# Shaping a nanobody against a Hahella DUF4864 protein

A histidine on a β-strand, surrounded by valines and tyrosines, marks this site on a DUF4864 domain-containing protein from Hahella. The binder is a 112-residue nanobody (VHH). Every structure and outcome here is a computed prediction, untested by experiment.

Target sequence: MKLYHYCIWLSLTLAVPAVSAWGSEEEQIVERELIIDVIKTQIEAFRTDDVLTAFMQASPGVKRNLITAENFINMVRYHYTAVYRPQSVTYLEMEVAEPYRVQHLMIIGPEGYGWDAYFVMEQQSDGRWTIGGVHLVKRDDIPV

Starting nanobody: EVQLVESGGGLVQAGGSLRLSCVASGISFNRPFMAWYRQPPGNERDWVATIIGRPRDYADSVKGRFTVSRDNAKNTLYLQMNSLEPEDTATYYCWDQIGGIWGQGTLVTVSS

The predicted pose of the binder on its target:
């Protein structure tokens, strides 16, 4: 029985599983940070009324449906007030739904109500994450 | 090309139940953001229920009576409708947020 044969086997076993698990975990952490940066960029663009920057974070599908940045911002102002003018934003867990991601936020809206916000994220062929849709659920458990 | 086809509509007595189905074709059905809408005769299309990955959300008028679910192996979104009322009479539409796609609708009529 050759000593180098056991060492090679042991090294491959320990290195391969550990490297794969570590790389996968690190990739999800980096991915979530990229997704959060996209969402932060859009929310800050709303806050400063930078309509073009806010629109640029949206997916191609959202852009096709709304056609113009002005249609987009009007829809957001009317239907998504908590995202348009948040008092605070907390980034919660992210769900993997391959090839999509669902980033969960807790948002305190301008009237002091809490909202669960779910951002569905689409990755483009160039690696950028884009916002494909947002759904808001009003919370009753956190008043102002 | 993605298509959504609703089925399961029909005539039902008040207090009855129906299960609607929305079958997706032309895609791998792991679309995390889908919804049911309904359009009462002569009225605007109203939101009914949304599924977003694991979370579910419902319009106040249907909470406790309707349940949205899905079976990804069958490419199907479901709406279980219980304790139906005449006010639930509408054409029910399936919506895929990512694709921006409506189905053709299925008519539900609830009689007194």
């Amino acid at each position: 029985m050759k000593l180098y044969h056991y060492c090679i086997w042991l090294s491959l076993t320990l290195a391969v599983p550990a490297v794969s698990a570590w790389g996968s975990e690190e990739e999800q952490i980096v991915e979530r940070e990229l997704i959060i940066d996209v969402i932060k960029t859009q929310i800050e663009a709303f806050r400063t009324d930078d309509v073009l920057t806010a629109f640029m974070q949206a997916s191609p599908g959202v852009k096709r449906n709304l056609i113009t940045a002005e249609n987009f911002i009007n829809m957001v102002r009317y239907h998504y007030t908590a995202v348009y003018r948040p008092q605070s934003v907390t980034y919660l867990e992210m769900e993997v739904a391959e090839p999509y991601r669902v980033q969960h936020l807790m948002i305190i809206g301008p009237e002091g109500y809490g909202w669960d916000a779910y951002f569905v994220m689409e990755q483009q062929s160039d690696g950028r994450w884009t916002i494909g849709g947002v759904h808001l659920v009003k919370r009753d458990d956190i008043p102002v | 090309e993605v298509q959504l086809v609703e089925s399961g509509g029909g005539l039902v007595q008040a207090g009855g139940s129906l299960r609607l189905s929305c079958v997706a074709s032309g895609i791998s059905f792991n679309r995390p953001f889908m919804a049911w809408y309904r359009q009462p005769p002569g009225n605007e299309r109203d939101w009914v229920a949304t599924i977003i990955g694991r979370p579910r959300d419902y319009a106040d008028s249907v909470k406790g009576r309707f349940t949205v679910s899905r079976d990804n192996a069958k490419n199907t979104l479901y709406l279980q409708m219980n304790s139906l009322e005449p006010e639930d009479t509408a054409t029910y539409y399936c919506w895929d947020q990512i694709g921006g796609i409506w189905g053709q609708g299925t008519l539900v009529t609830v009689s007194s």

Numbering runs sequentially along each chain and follows no antibody scheme. That histidine is the target's His135, and the nanobody's Phe33, Trp47, Thr50, Ile52 and Asp57 gather around it. Elsewhere, the binder's Arg54 forms a salt bridge with target Glu95, and its Ile98 lies against target Tyr100, Val120, Glu122 and Gly132.

All mutations are in the nanobody. Each mutant is built on and compared with the baseline, meaning the best design so far.

## 1. Ile52Val

This mutation is expected to enhance affinity, and it enters the baseline. In CDR2, Ile52 touches the target's Val102, Tyr118 and His135. Valine, one carbon smaller, gives up Val102 and keeps both rings. No added contact explains the gain, though the smaller branched side chain may fit more comfortably.

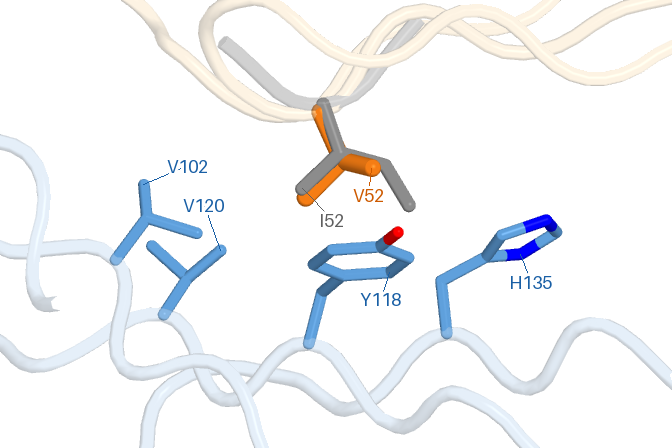
Ile52Val near target Val102, Tyr118, Val120 and His135, with the old side chain gray, the new one orange and target residues blue. Dashes in these pictures mark polar contacts in a single prediction; only those that persist from model to model count as bonds in the text.

## 2. Asn30Lys + Arg54Phe + Pro55Trp

Together these are expected to reduce affinity sharply. In CDR1, Lys30 loses the asparagine's hydrogen bond to the backbone of target Glu98. Phe54 keeps its backbone hydrogen bond to target Glu95 but has no charge for the salt bridge. Trp55 adds a hydrogen bond to target Tyr118, which apparently cannot compensate. The blame cannot be assigned to any one mutation.

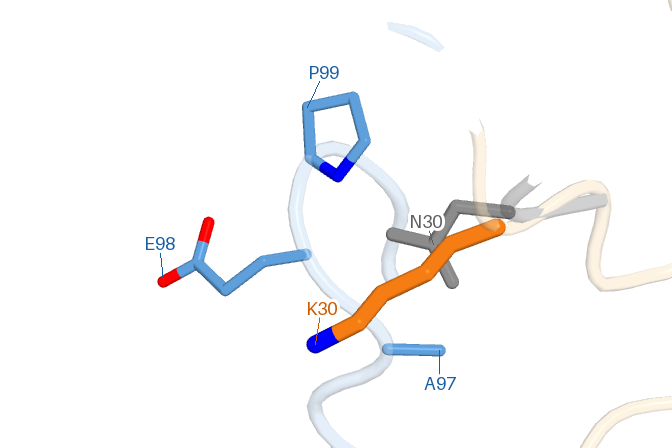
Asn30Lys beside target Ala97, Glu98 and Pro99.

## 3. Ile98Leu

Expected affinity is essentially unchanged, so the baseline keeps isoleucine. In this baseline, CDR3's Ile98 meets target Tyr100, Glu122 and Gly132, and leucine also reaches Val120. Meanwhile, the binder's Arg31 loosens against Tyr100, as do its Trp47 and Asp57 against His135. These changes may cancel out.

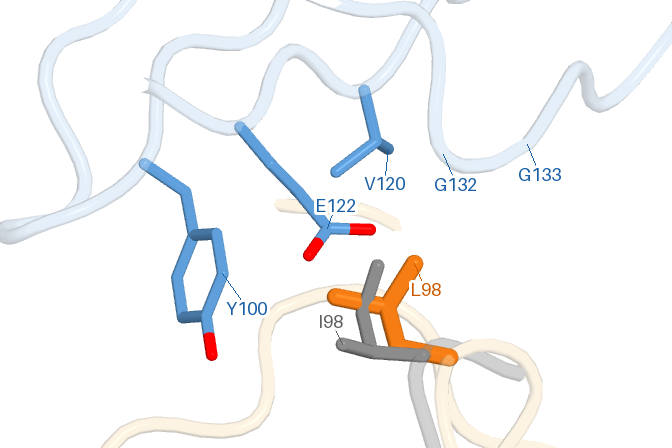
Ile98Leu among target Tyr100, Val120, Glu122, Gly132 and Gly133.

## 4. Phe33Val + Gly53Leu + Arg54Ser

A large reduction in affinity is expected. Phe33, in CDR1, lies across the target's Val120, Gly133, Val134 and His135. Valine picks up Val102 but loses Gly133 and Val134. Leu53 reaches target Ala97, while Ser54 lets go of Glu95. The nanobody shifts position, trading several contacts for others, plausibly because an aromatic anchor and a charge pair disappear together.

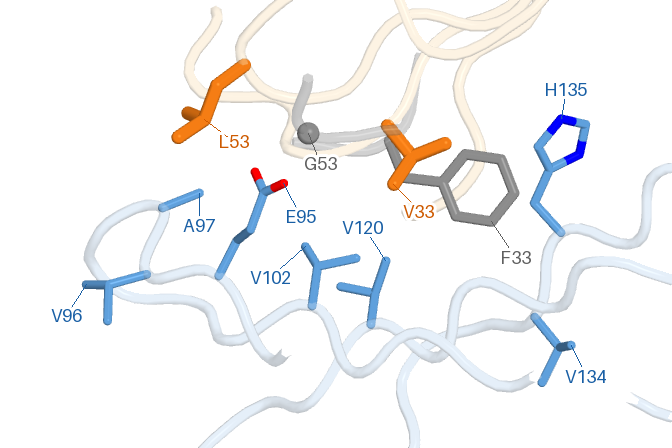
Phe33Val and Gly53Leu with target residues including Glu95, Ala97, Val102, Val120 and His135.

## 5. Pro32Ser + Phe33Val + Ile98Tyr

Affinity is expected to fall steeply. The model cannot place this mutant reliably, so its contacts are unknown. In the baseline, Pro32 and Ile98 both rest against target Tyr100, and Phe33 covers the strand leading to His135. Altering all three may disturb too much of the nonpolar core.

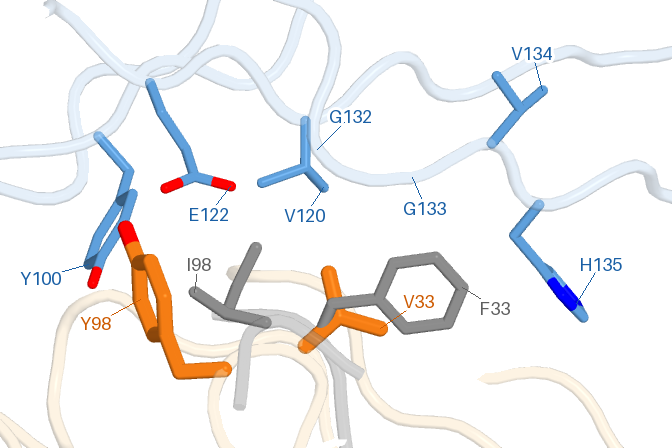
Ile98Tyr and Phe33Val, laid onto the earlier design's pose, near target Tyr100, Val120, Glu122 and His135.

## 6. Val52Thr + Arg54Thr + Ile98Phe

This combination is expected to reduce affinity greatly, and it too has no trustworthy binding orientation. Thr52 puts a hydroxyl where valine met target Tyr118 and His135, Thr54 removes the charge facing Glu95, and Phe98 brings a rigid ring to an aliphatic position. Any of them could be responsible.

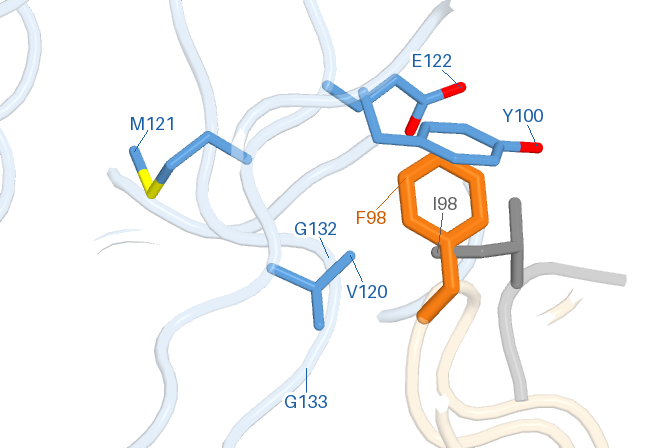
Ile98Phe near target Tyr100, Val120, Met121, Glu122, Gly132 and Gly133.

## 7. Ile98Thr

On its own, this mutation is expected to reduce affinity substantially. Threonine retains target Tyr100 but loses Glu122 and Gly132, and framework residue Trp47 slips off His135. Since leucine is tolerated here, the position probably needs enough nonpolar length to span this patch.

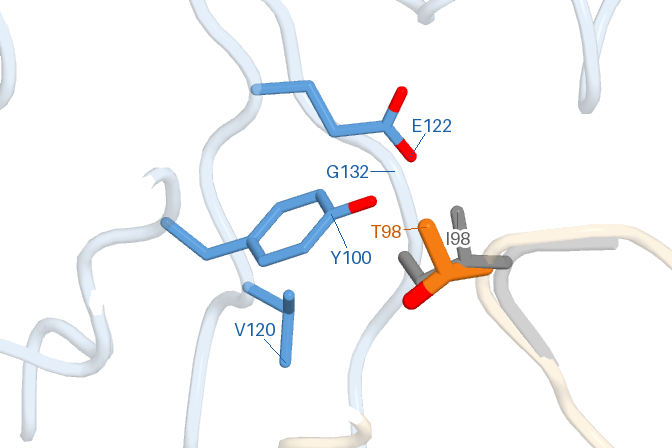
Ile98Thr with target Tyr100, Val120, Glu122 and Gly132.

## 8. Gly53Thr

The expected result is a severe reduction in affinity. CDR2's Gly53 only grazes target Glu95 and Val102. Threonine gains a hydrogen bond to Glu95, but neighboring Arg54 loses its backbone hydrogen bond to that residue, and Val52 leaves Tyr118. Glycine may permit a loop shape or close approach that a side chain disrupts.

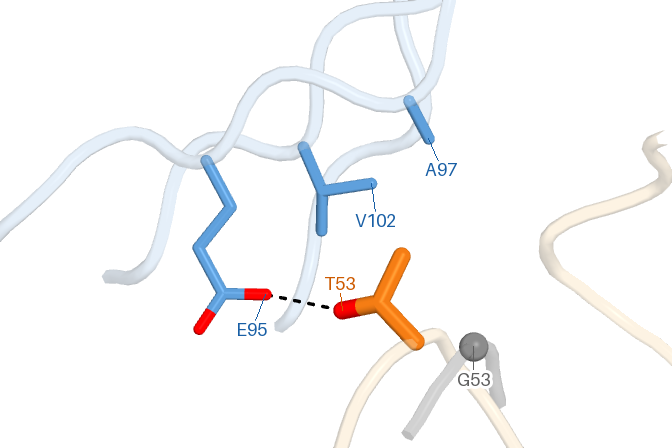
Gly53Thr beside target Glu95, Ala97 and Val102.

## 9. Pro32Tyr

Tyrosine here is expected to reduce affinity by a wide margin. It extends proline's contact with target Tyr100 to Ala97 and Glu98. However, the binder's Arg31, Trp47 and Val52 lose packing against Tyr100, His135 and Tyr118, respectively. The bulky ring may keep the rest of the interface from seating properly.

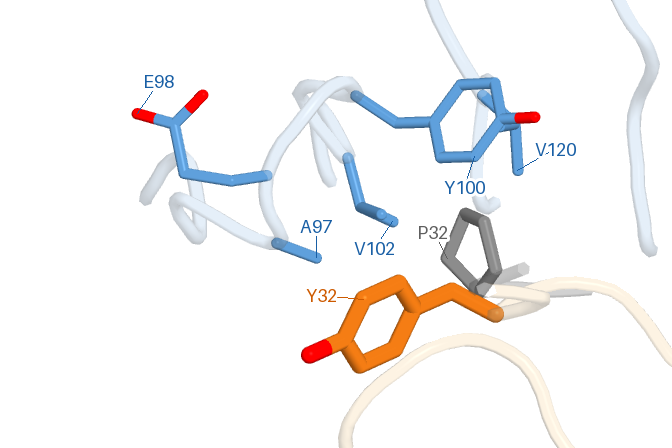
Pro32Tyr with target Ala97, Glu98, Tyr100, Val102 and Val120.

## 10. Pro55Val

Valine is expected to enhance affinity, and it joins Val52 in the baseline. This CDR2 position leans on target Tyr118 both before and after. Farther away, the binder's Pro32 gains target Val120 while Arg31 loosens against Tyr100. The contacts offer no clear explanation, but removing proline's backbone constraint could let the loop settle while preserving a nonpolar contact.

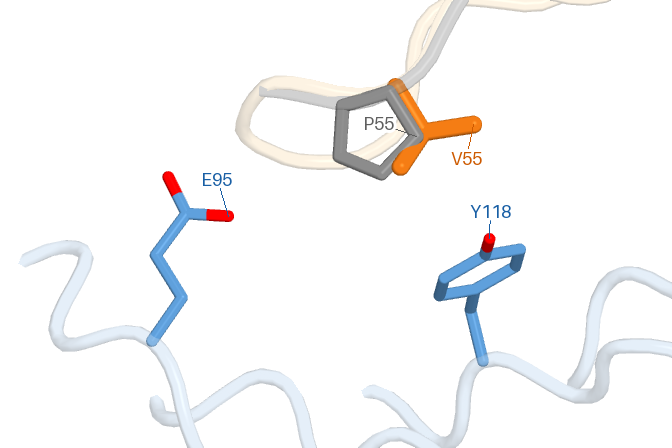
Pro55Val near target Glu95 and Tyr118.

## 11. Gly53Pro

Affinity is expected to drop. Proline makes firmer contact with target Val102 than glycine does, but Val52 leaves His135 and Arg54 again loses its backbone hydrogen bond to Glu95. A polar and a nonpolar replacement now break the same bond, which suggests that the loop depends on glycine's small size or backbone freedom.

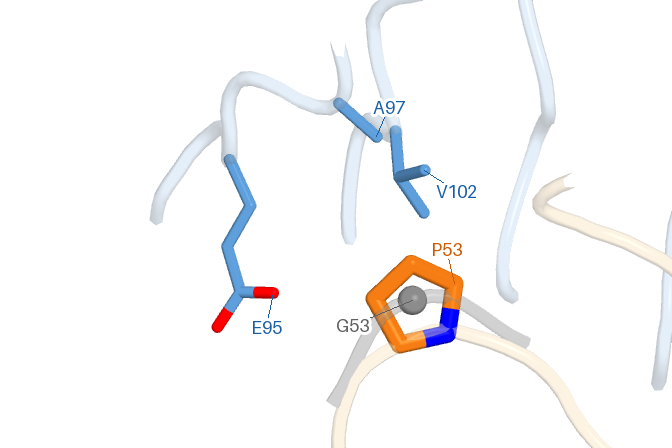
Gly53Pro beside target Glu95, Ala97 and Val102.

## 12. Phe33Trp + Ile98Asn + Gly99Asn

These three are expected to reduce affinity heavily. Trp33 covers the same target residues as phenylalanine, and position 99 in CDR3 stays clear of the target. Asn98 keeps only Tyr100, and the binder's Trp47 and Asp57 lose packing against His135. The resemblance to Ile98Thr makes Asn98 a suspect, although it is not tested alone.

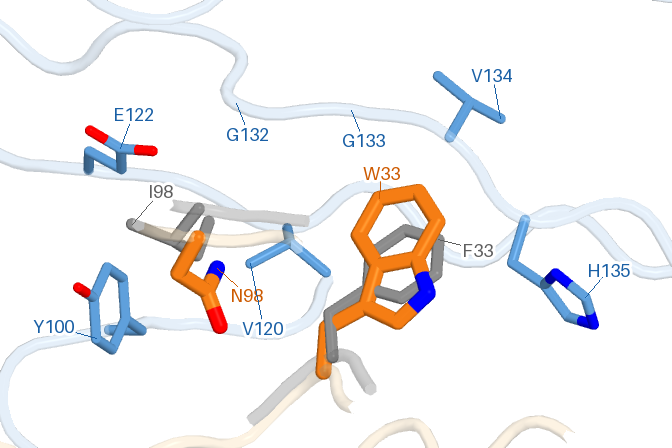
Phe33Trp and Ile98Asn with target residues including Tyr100, Val120, Glu122 and His135.

## 13. Asn30Gly + Arg31Gln + Ile98Val

Reduced affinity is expected for this mutant. Position 30 is marginal before and after, while Gln31 hydrogen-bonds to target Tyr100, which Arg31 only skims in this baseline. Val98 loses target Glu122 and Gly132. Valine is nonpolar, so this hints that reach matters at position 98, though the other mutations may contribute.

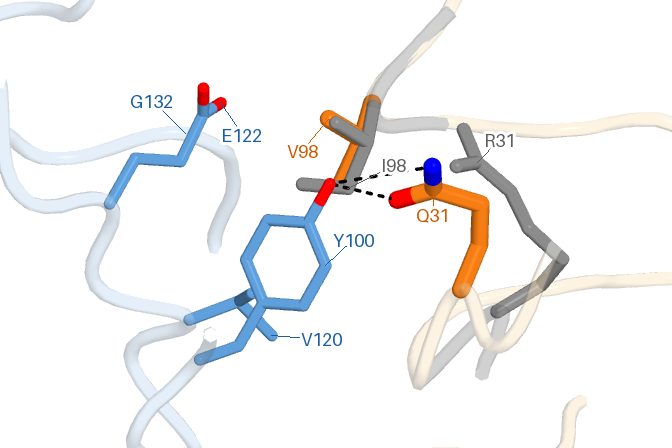
Ile98Val and Arg31Gln near target Tyr100, Val120, Glu122 and Gly132.

## 14. Phe33Tyr + Arg54Trp + Gln97Asn

This set is expected to reduce affinity. Tyr33 keeps the ring's contacts and adds a hydrogen bond to the backbone of target Val134. Trp54 preserves the backbone bond to Glu95 but removes the positive charge. In CDR3, the shorter Asn97 still bonds to the backbone of target Gly132 but loses Gly133. Ile98 also leaves Gly132, so weaker CDR3 packing may outweigh the added bond.

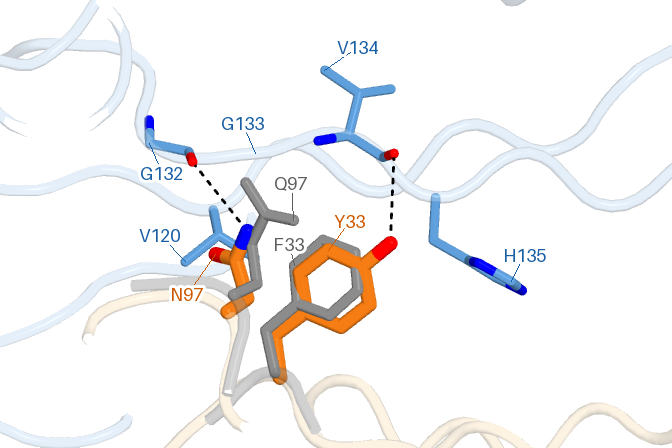
Phe33Tyr and Gln97Asn along target Val120, Gly132, Gly133, Val134 and His135.

## 15. Gly99Ser

No real change in affinity is expected, and the baseline stays as it is. Neither glycine nor serine makes lasting contact with the target here, which fits a position that tolerates a small polar side chain.

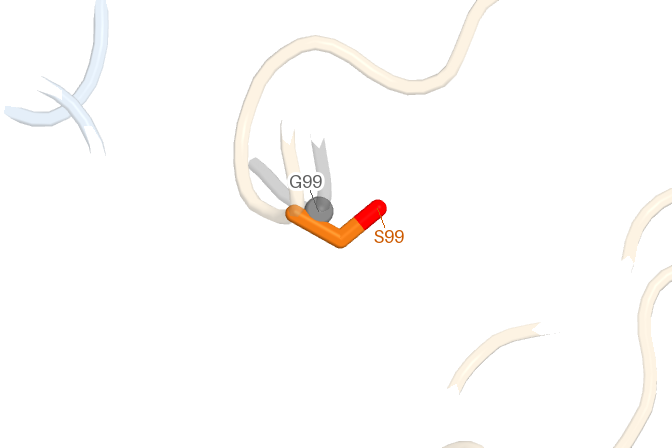
Gly99Ser, with no target residue close enough to draw.

## 16. Asn30Pro + Ile98Leu + Gly99Ser

The combination is expected to enhance affinity, and all three mutations are kept. Pro30 only brushes target Tyr100, and Ser99 just reaches Asn65. Leu98 exchanges Gly132 for Val120 while retaining Tyr100 and Glu122. Leu98 and Ser99 are each neutral alone, so proline stiffening CDR1 is one possibility, but a joint effect fits equally well.

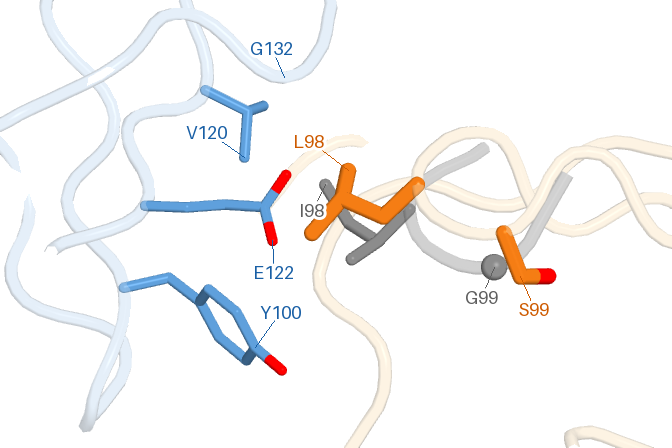
Ile98Leu and Gly99Ser near target Tyr100, Val120, Glu122 and Gly132.

## What this target wants from a binder

The best design carries Asn30Pro + Ile52Val + Pro55Val + Ile98Leu + Gly99Ser. Its interface is confidently modelled, and its predicted affinity is far better than the starting nanobody's.

Final nanobody: EVQLVESGGGLVQAGGSLRLSCVASGISFPRPFMAWYRQPPGNERDWVATIVGRVRDYADSVKGRFTVSRDNAKNTLYLQMNSLEPEDTATYYCWDQLSGIWGQGTLVTVSS

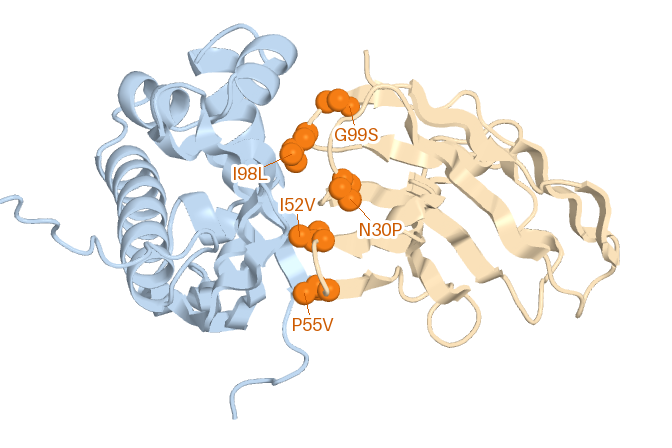
The final complex, with the target pale blue, the binder pale orange and side chains that differ from the start as orange spheres.

The predictions favor close coverage of the target's His135 by the binder's Phe33, Trp47, Thr50, Val52 and Asp57, with the aspartate supplying a hydrogen bond. Around target Tyr100 and Val120, they favor compact Pro32 and a long aliphatic side chain at 98, either leucine or isoleucine.

In CDR2, the preferred pattern is valine at 52, glycine at 53, arginine at 54 facing target Glu95, and valine at 55 against Tyr118. In CDR3, Gln97 hydrogen-bonds to the backbone of Gly132. Phe33, Arg54 and Gln97 are only ever replaced alongside other mutations, so the case for each is less direct.

The predictions disfavor a side chain at 53, a bulky ring at 32, and short or polar residues at 98. An extra contact or hydrogen bond is a poor trade when it displaces those already holding the loops against the target's strands.